The binder covered one face of the N-terminal helix of a helix-turn-helix protein from Chitinophaga japonensis, a strip of hydrophobic side chains bordered by arginine and lysine. The starting design, a 68-residue minibinder, laid two helices along it. Every structure and binding outcome here was predicted by computation, and none was measured.

Target sequence: MFIRLLFQMKQEERILKDFGKRLKAMREAKGWTQLDLAFPLKSSVSHVSKLENGHSEPGLLMLHRLAAILECTVPDLVKDA

Starting binder: SEKEELEDELENLQNQLGIALEVAEITKEIAKGVSEEVARMMIEEIREIIIEILEEIEETKAKLEAAN

Backbone model:
């Protein structure tokens, strides 16, 4: 039971890191800085950096805002490819 | 396609196996700080997780072979 919780926590860490990599890739594909993303997101460069490094979990509404701003879909941000 | 979905599943399972192996290394370190009985329980628990993943990998490989 305890080791399954640890395993689940490691899987969650992987999910957040993969999300961050996808977010960064999409931002860079538009030629945007972190500030260029943070401004329409109504957020900070620090928060965007934490998202991209897997140190902050986006909420559902944040995911939809990111998808709209980046002109992609929520699956594009969270689905393995 | 069914084949593409199975290949994605196999990749996900292989990633899970990598995570399970990392957890096994962490478990070995944690086990140093507990009784022999608890250490054995921890090691058996991660072993069970790894076996489950390996079984799913074999099942997915079999489905891929059948889809070809």
């Amino acid at each position: 039971m305890f080791i399954r919780l640890l395993f689940q926590m490691k899987q969650e860490e992987r999910i957040l890191k993969d999300f961050g990599k996808r977010l960064k890739a999409m931002r860079e594909a538009k030629g945007w800085t972190q500030l260029d993303l943070a401004f329409p997101l109504k957020s900070s460069v620090s928060h965007v950096s934490k998202l991209e490094n897997g140190h902050s979990e986006p909420g559902l509404l944040m995911l939809h805002r990111l998808a709209a701003i980046l002109e992609c879909t929520v699956p594009d941000l969270v689905k393995d490819a | 396609s069914e084949k593409e979905e199975l290949e994605d599943e196999l990749e996900n399972l292989q990633n899970q196996l990598g995570i399970a192996l990392e957890v096994a290394e962490i478990t070995k370190e944690i086990a140093k700080g507990v009784s022999e009985e608890v250490a054995r329980m921890m090691i058996e628990e991660i072993r069970e997780i790894i076996i489950e993943i390996l079984e799913e990998i074999e099942e997915t490989k079999a489905k891929l072979e059948a889809a070809n």

Each variant was built on the best design so far, the incumbent, and compared with it. Substitutions always refer to the binder.

## Variant 1: Val23→Trp and Glu45→Leu

Val23, in helix 1, lay against target Leu6, Phe7 and Lys10. Glu45, in helix 2, hydrogen-bonded to the target backbone from Met1 through Arg4. Together, the substitutions appeared to disfavor binding in the model, and no reliable pose emerged. Tryptophan may have been too bulky, and leucine cannot accept hydrogen bonds, but their effects could not be separated.

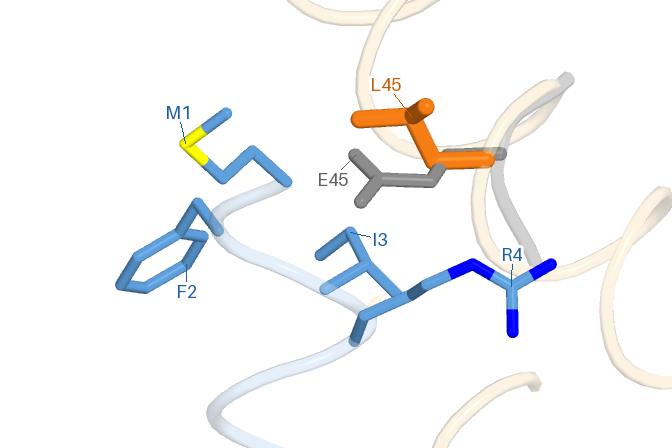
Glu45→Leu, laid onto the earlier design's pose beside target Met1, Phe2, Ile3 and Arg4, with the old side chain gray, the new one orange and target residues blue. These views use one predicted model apiece and draw its polar contacts as dashes; the discussion ignores those that don't recur across predictions.

## Variant 2: Ala20→Tyr

Ala20, in helix 1, rested against target Phe7. The mutant was expected to bind less avidly than the incumbent and could not be placed with confidence. Where a methyl group already reached the target's ring, there was probably no room for tyrosine.

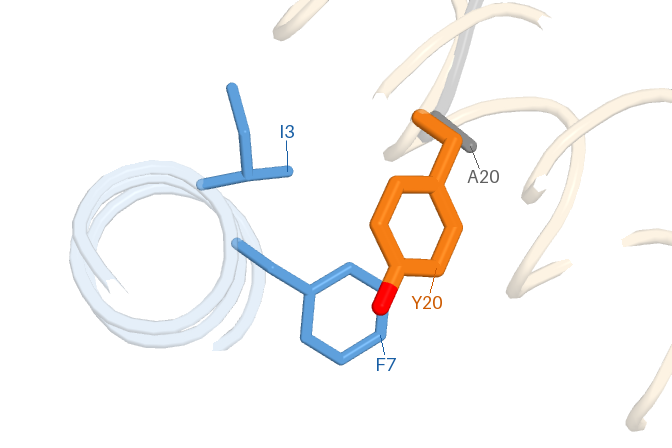
Ala20→Tyr with target Ile3 and Phe7.

## Variant 3: Ile49→Lys

Ile49, in helix 2, touched target Ile3, Arg4 and Phe7. Relative to the incumbent, lysine made the predicted interaction weaker and left the docking uncertain. It likely spoiled a close hydrophobic fit while bringing positive charge near the target's arginine.

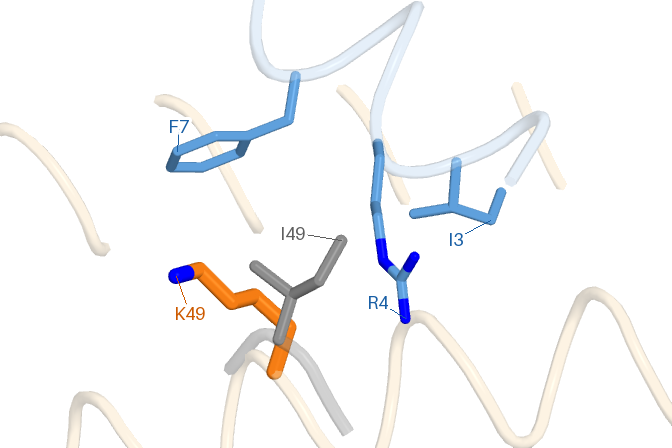
Ile49→Lys with target Ile3, Arg4 and Phe7.

## Variant 4: Glu55→Thr

Glu55, in helix 2, had no consistent contact with the target. Taken on its own, the substitution appeared roughly binding-neutral in the prediction. Threonine made no steady contact either, which probably explained the tolerance. Binder Glu45 lost its hydrogen bond to the backbone of target Phe2 without evident cost, and the incumbent stayed.

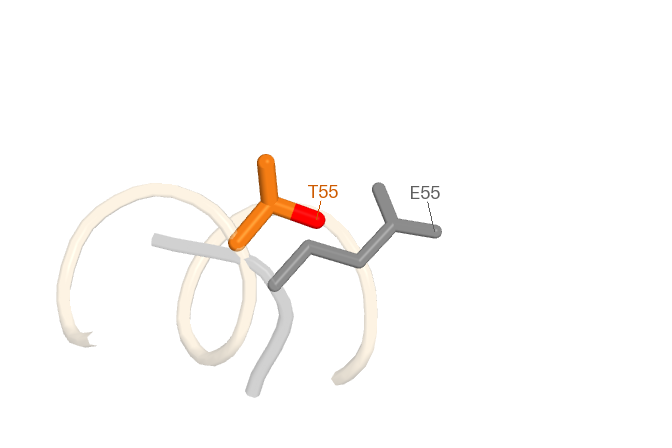
Glu55→Thr, with no target residue close enough to draw.

## Variant 5: Ile19→Asn

Ile19, in helix 1, nestled among target Phe7, Lys10, Gln11 and Arg14. The mutant was predicted to bind less avidly than the incumbent, with no dependable pose. The target's lysine and arginine have long hydrocarbon stems, so this site was greasier than its charges suggested and probably suited an amide poorly.

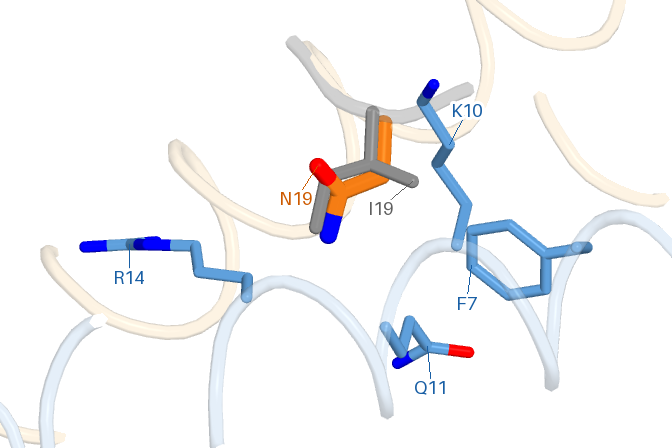
Ile19→Asn with target Phe7, Lys10, Gln11 and Arg14.

## Variant 6: Met42→Ile

Met42, in helix 2, leaned on target Ile3. Isoleucine left the modelled interaction about as strong as before and kept that contact. The position apparently did not need methionine's particular shape, but with nothing gained, the incumbent remained.

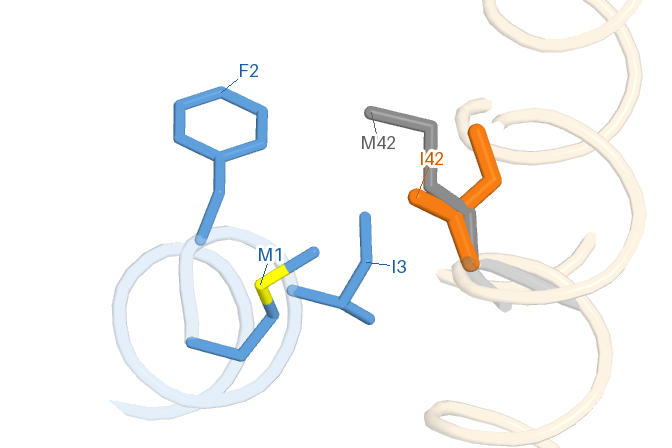
Met42→Ile with target Met1, Phe2 and Ile3.

## Variant 7: Asn15→His, Glu22→Gly, Glu52→Ala and Ile53→Thr

In helix 1, Asn15 hydrogen-bonded to target Arg14, and Glu22 formed a salt bridge with target Lys10. In helix 2, Glu52 paired with target Arg4, and Ile53 touched target Phe7. As a set, the substitutions were computed to disfavor binding, and the complex had no trustworthy arrangement. Lost charge pairing, reduced hydrophobic cover and a helix-loosening glycine were all plausible causes, though none was isolated.

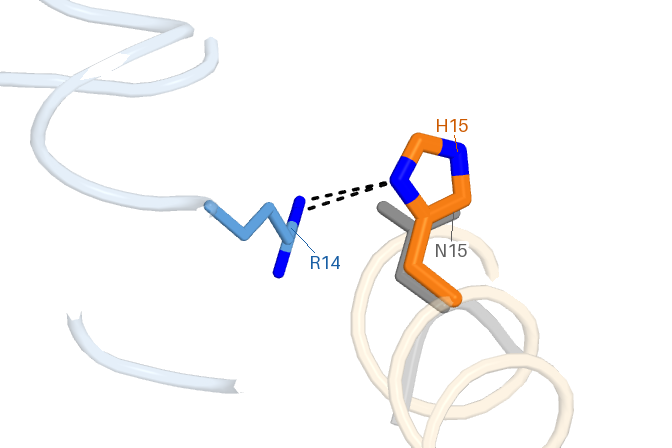
Asn15→His with target Arg14.

## Variant 8: Ile30→Leu

Ile30, in helix 1, only grazed target Phe2. The mutant was expected to bind much as the incumbent did, and it was not kept. Leucine brushed target Phe2 and Leu6, while binder Asn15 stopped lying against target Arg14. Exchanging similar hydrophobic residues at the rim probably changed little.

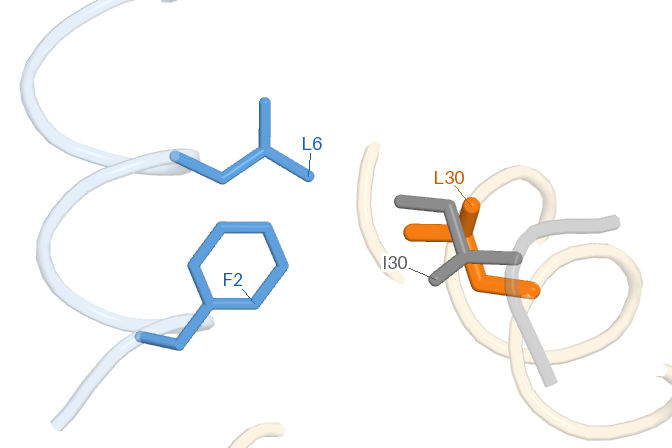
Ile30→Leu with target Phe2 and Leu6.

## Variant 9: Ile46→Val

Ile46, in helix 2, sat against target Ile3. Valine made the predicted interaction neither appreciably stronger nor weaker, so the incumbent stood. The shorter side chain still reached the same target residue, suggesting that the extra carbon was dispensable.

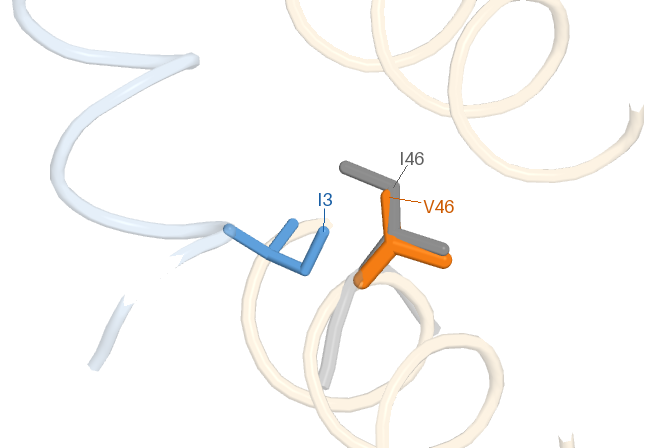
Ile46→Val with target Ile3.

## Variant 10: Ile26→Ser and Ile49→Leu

Ile26, in helix 1, covered target Leu6, while Ile49 met target Ile3, Arg4 and Phe7. The pair appeared to disfavor binding in the model, which settled on no clear pose. Serine removed hydrophobic surface and leucine branches at a different carbon from isoleucine, so either could have loosened the fit.

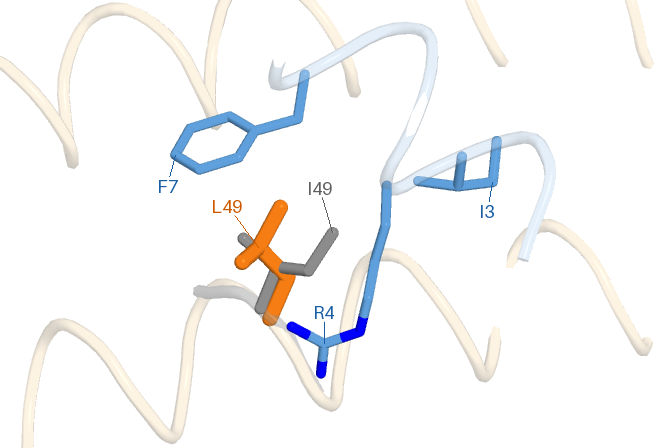
Ile49→Leu with target Ile3, Arg4 and Phe7.

## Variant 11: Ile49→Val

This substitution trimmed one carbon from the side chain that met target Ile3, Arg4 and Phe7. The mutant was predicted to bind less avidly than the incumbent, and its placement was unreliable. The same trim had been tolerated at binder position 46. Alongside the lysine and leucine variants, this suggested that position 49 needed isoleucine's reach and shape as well as its hydrophobicity.

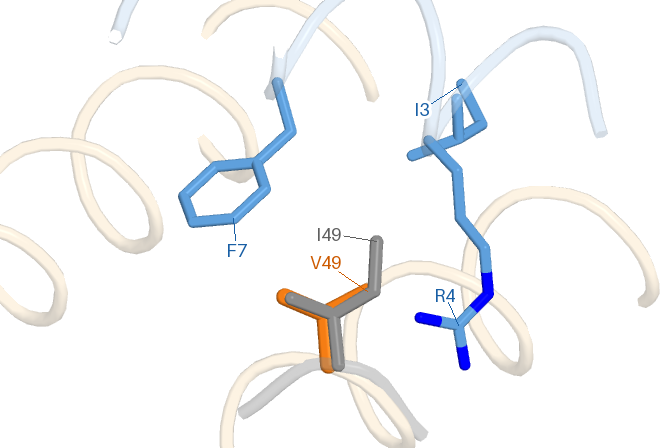
Ile49→Val with target Ile3, Arg4 and Phe7.

## Variant 12: Met41→Ala

Met41, in helix 2, made no lasting contact with the target. Alanine made the computed interaction stronger, and this variant became the incumbent. The new residue had no steady contact either, so the interface did not explain the gain. Alanine's preference for helices may have helped, but that was only a guess.

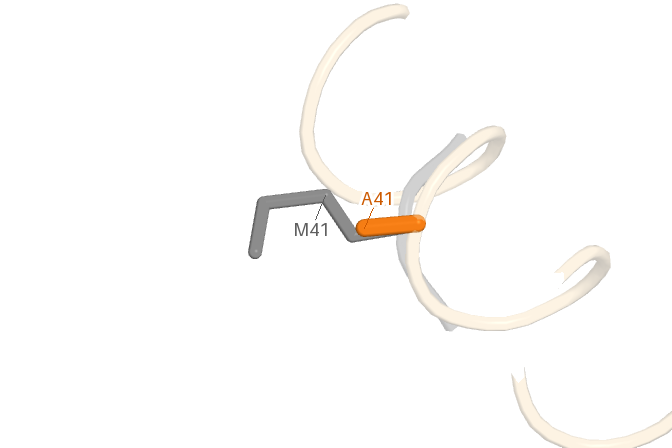
Met41→Ala, with no target residue near enough to show.

## Variant 13: Ala20→His

Ala20 was the small helix 1 residue facing target Phe7. Taken on its own, histidine appeared to disfavor binding strongly in the prediction, and no credible pose was found. With tyrosine also faring poorly, the simplest inference was that the helix passed too close to the target to fit a ring here.

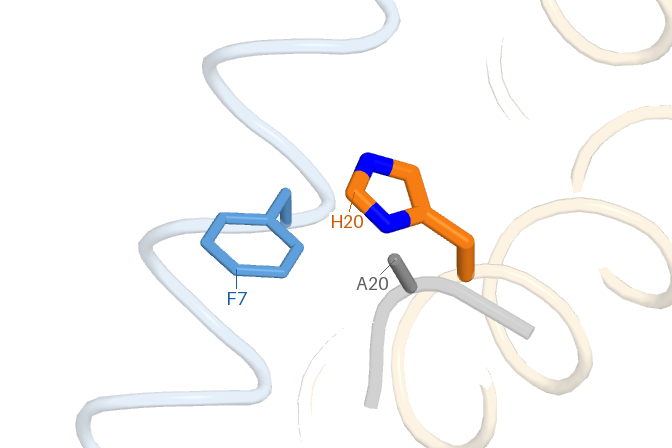
Ala20→His with target Phe7.

## Variant 14: Glu11→Ala, Gln16→Met, Ile19→Val and Met42→Gln

In helix 1, Glu11 had no steady partner, Gln16 skimmed target Phe7 and Gln11, and Ile19 lay among target Phe7, Lys10, Gln11 and Arg14. Met42 touched target Ile3 from helix 2. The mutant was expected to bind more avidly than the incumbent, and all four substitutions were carried forward.

Met16 settled against target Gln11, while Val19 and Gln42 kept their predecessors' partners. Ala11 lightly touched target Asp80 and Ala81, and binder Asp8 now reached target Lys79, extending the interface to the target's C-terminal tail. Removing a negative charge near that tail's aspartate may have helped, as may methionine's nonpolar surface, but no single substitution could be credited.

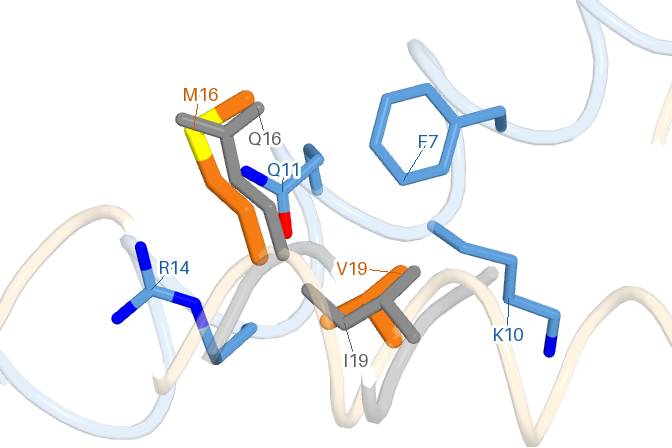
Ile19→Val and Gln16→Met with target Phe7, Lys10, Gln11 and Arg14.

## Variant 15: Val19→Asn

The newly installed Val19 contacted target Phe7, Lys10, Gln11 and Arg14. Relative to the incumbent, asparagine made the predicted interaction much weaker. It still touched target Phe7 and Lys10 but let go of Gln11 and Arg14, and binder Asp8 no longer rested on target Lys79. Asparagine had now done poorly in place of both isoleucine and valine, which pointed to a need for a nonpolar side chain.

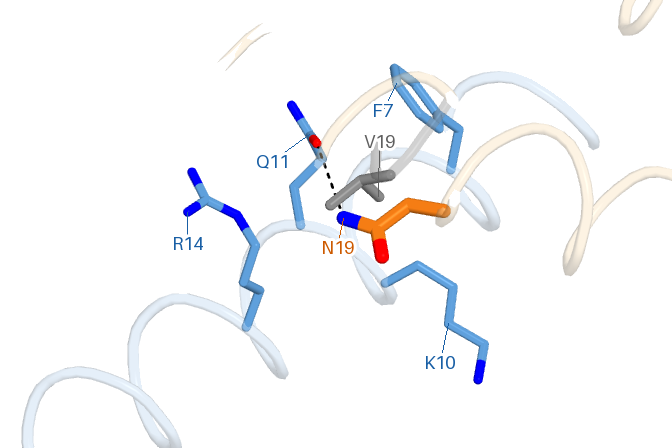
Val19→Asn with target Phe7, Lys10, Gln11 and Arg14.

## Variant 16: Glu45→Leu and Glu52→Gln

Glu45 hydrogen-bonded to the backbone of target Met1, Ile3 and Arg4, and Glu52 formed a salt bridge with target Arg4. Together, the substitutions were modelled as strongly disfavoring binding, with no convincing docked structure. The first turn of a helix exposes backbone NH groups that a carboxylate caps well and leucine cannot. Losing that cap and the neighboring charge pair was a likely cause, although neither position was ever changed alone.

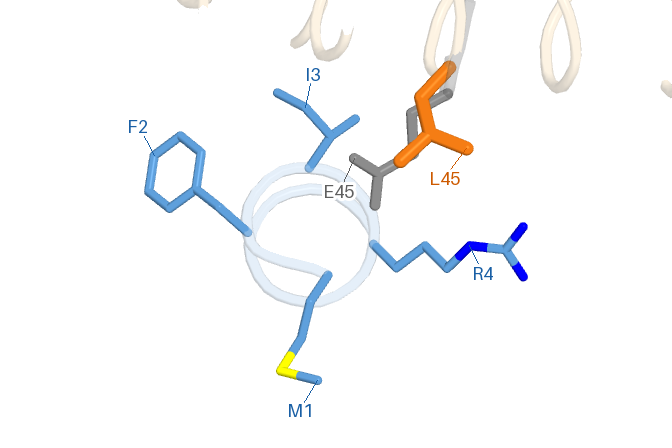
Glu45→Leu with target Met1, Phe2, Ile3 and Arg4.

## Variant 17: Asp8→Thr

Asp8, early in helix 1, lay against target Lys79 and formed a salt bridge with it. The mutant was predicted to bind more avidly than the incumbent and replaced it. Threonine kept the contact without the salt bridge, while binder Ala11 closed onto target Ala81 and binder Asn12 onto target Asp80. An exposed salt bridge is often worth little, and a neutral residue may have let the tail's acidic end come nearer.

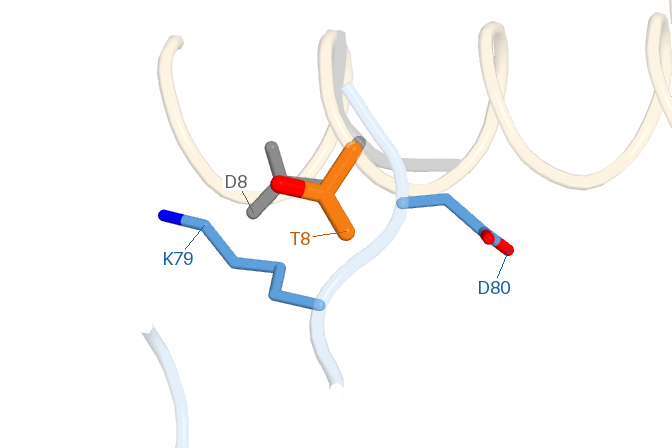
Asp8→Thr with target Lys79 and Asp80.

## Variant 18: Asn12→Ser and Asn15→Ala

In helix 1, Asn12 touched target Asp80, and Asn15 touched target Arg14, though without its original hydrogen bond. The pair made the computed interaction stronger, and both were kept. Ser12 added a hydrogen bond to target Asp80, while Ala15 still met target Arg14. Serine's hydroxyl suits a carboxylate and alanine favors a helix more than asparagine does, so either or both could have contributed.

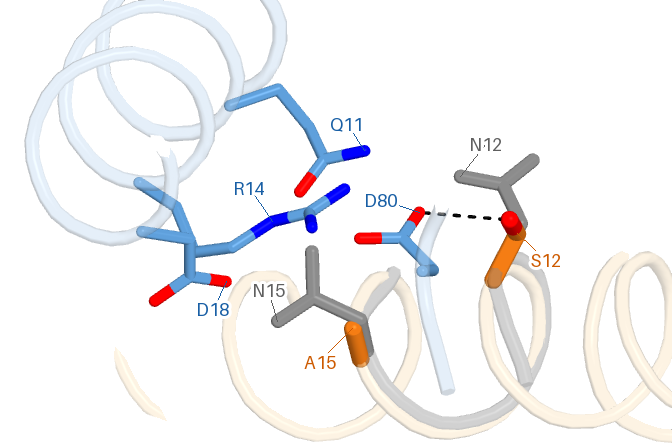
Asn15→Ala and Asn12→Ser with target Gln11, Arg14, Asp18 and Asp80.

## Variant 19: Ala11→Glu and Met16→Leu

In helix 1, Ala11 sat against target Asp80 and Ala81, and Met16 against target Phe7 and Gln11. In combination, the substitutions appeared to disfavor binding sharply in the model, and the pose became uncertain. Restoring glutamate may have crowded and repelled the tail, while leucine may have lacked methionine's reach and flexibility. The loss could not be assigned to either one.

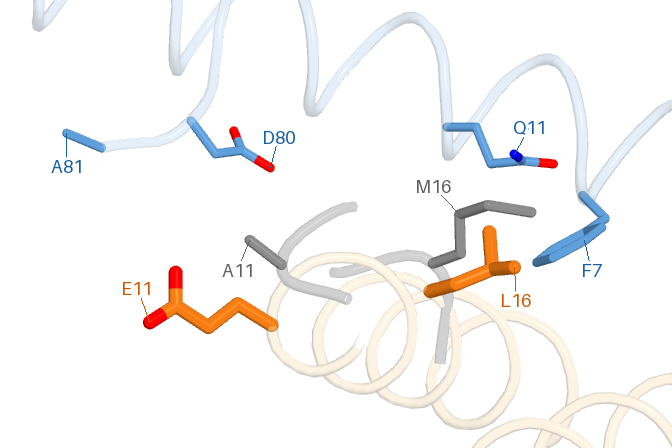
Met16→Leu and Ala11→Glu with target Phe7, Gln11, Asp80 and Ala81.

## What the predictions favored

The best design was variant 18, which had a confidently modelled interface and was predicted to bind far better than the start. It carried Asp8→Thr, Glu11→Ala, Asn12→Ser, Asn15→Ala, Gln16→Met, Ile19→Val, Met41→Ala and Met42→Gln.

Final binder: SEKEELETELASLQAMLGVALEVAEITKEIAKGVSEEVARAQIEEIREIIIEILEEIEETKAKLEAAN

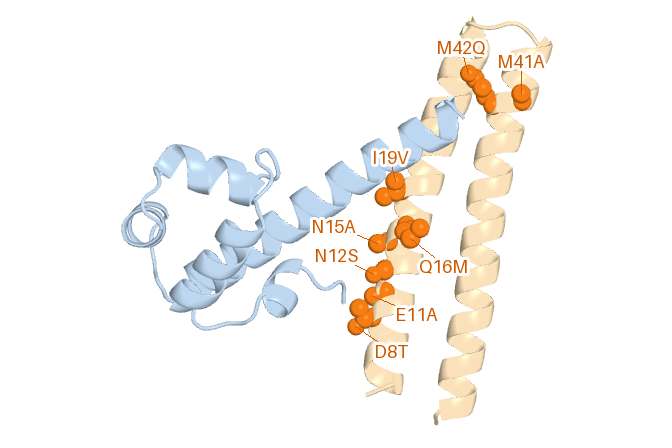
The whole final complex, with the target pale blue, the binder pale orange and the side chains that differ from the start as orange spheres.

Above all, the predictions favored a close nonpolar fit around target Phe7. In the binder, that meant valine or isoleucine at 19, alanine at 20 and isoleucine at 49, supported by Met16, Val23 and Ile53. Asparagine at 19, rings at 20, and lysine or valine at 49 were the clearest things to avoid. Binder positions 30, 42 and 46, near target Phe2 and Ile3, were more forgiving.

Around that core, the models favored keeping binder Glu45 to cap the target helix, Glu22 to pair with target Lys10, and Glu52 to pair with target Arg4, which binder Glu48 also engaged in the final design. The evidence for these came from contacts and combined substitutions, so their individual worth remained uncertain.

Toward the target's tail and Arg14, the predictions favored small, uncharged binder residues: Thr8, Ala11, a hydrogen-bonding Ser12 and Ala15. Acidic side chains appeared to belong along the target's N-terminal helix and were best kept away from its C-terminal end.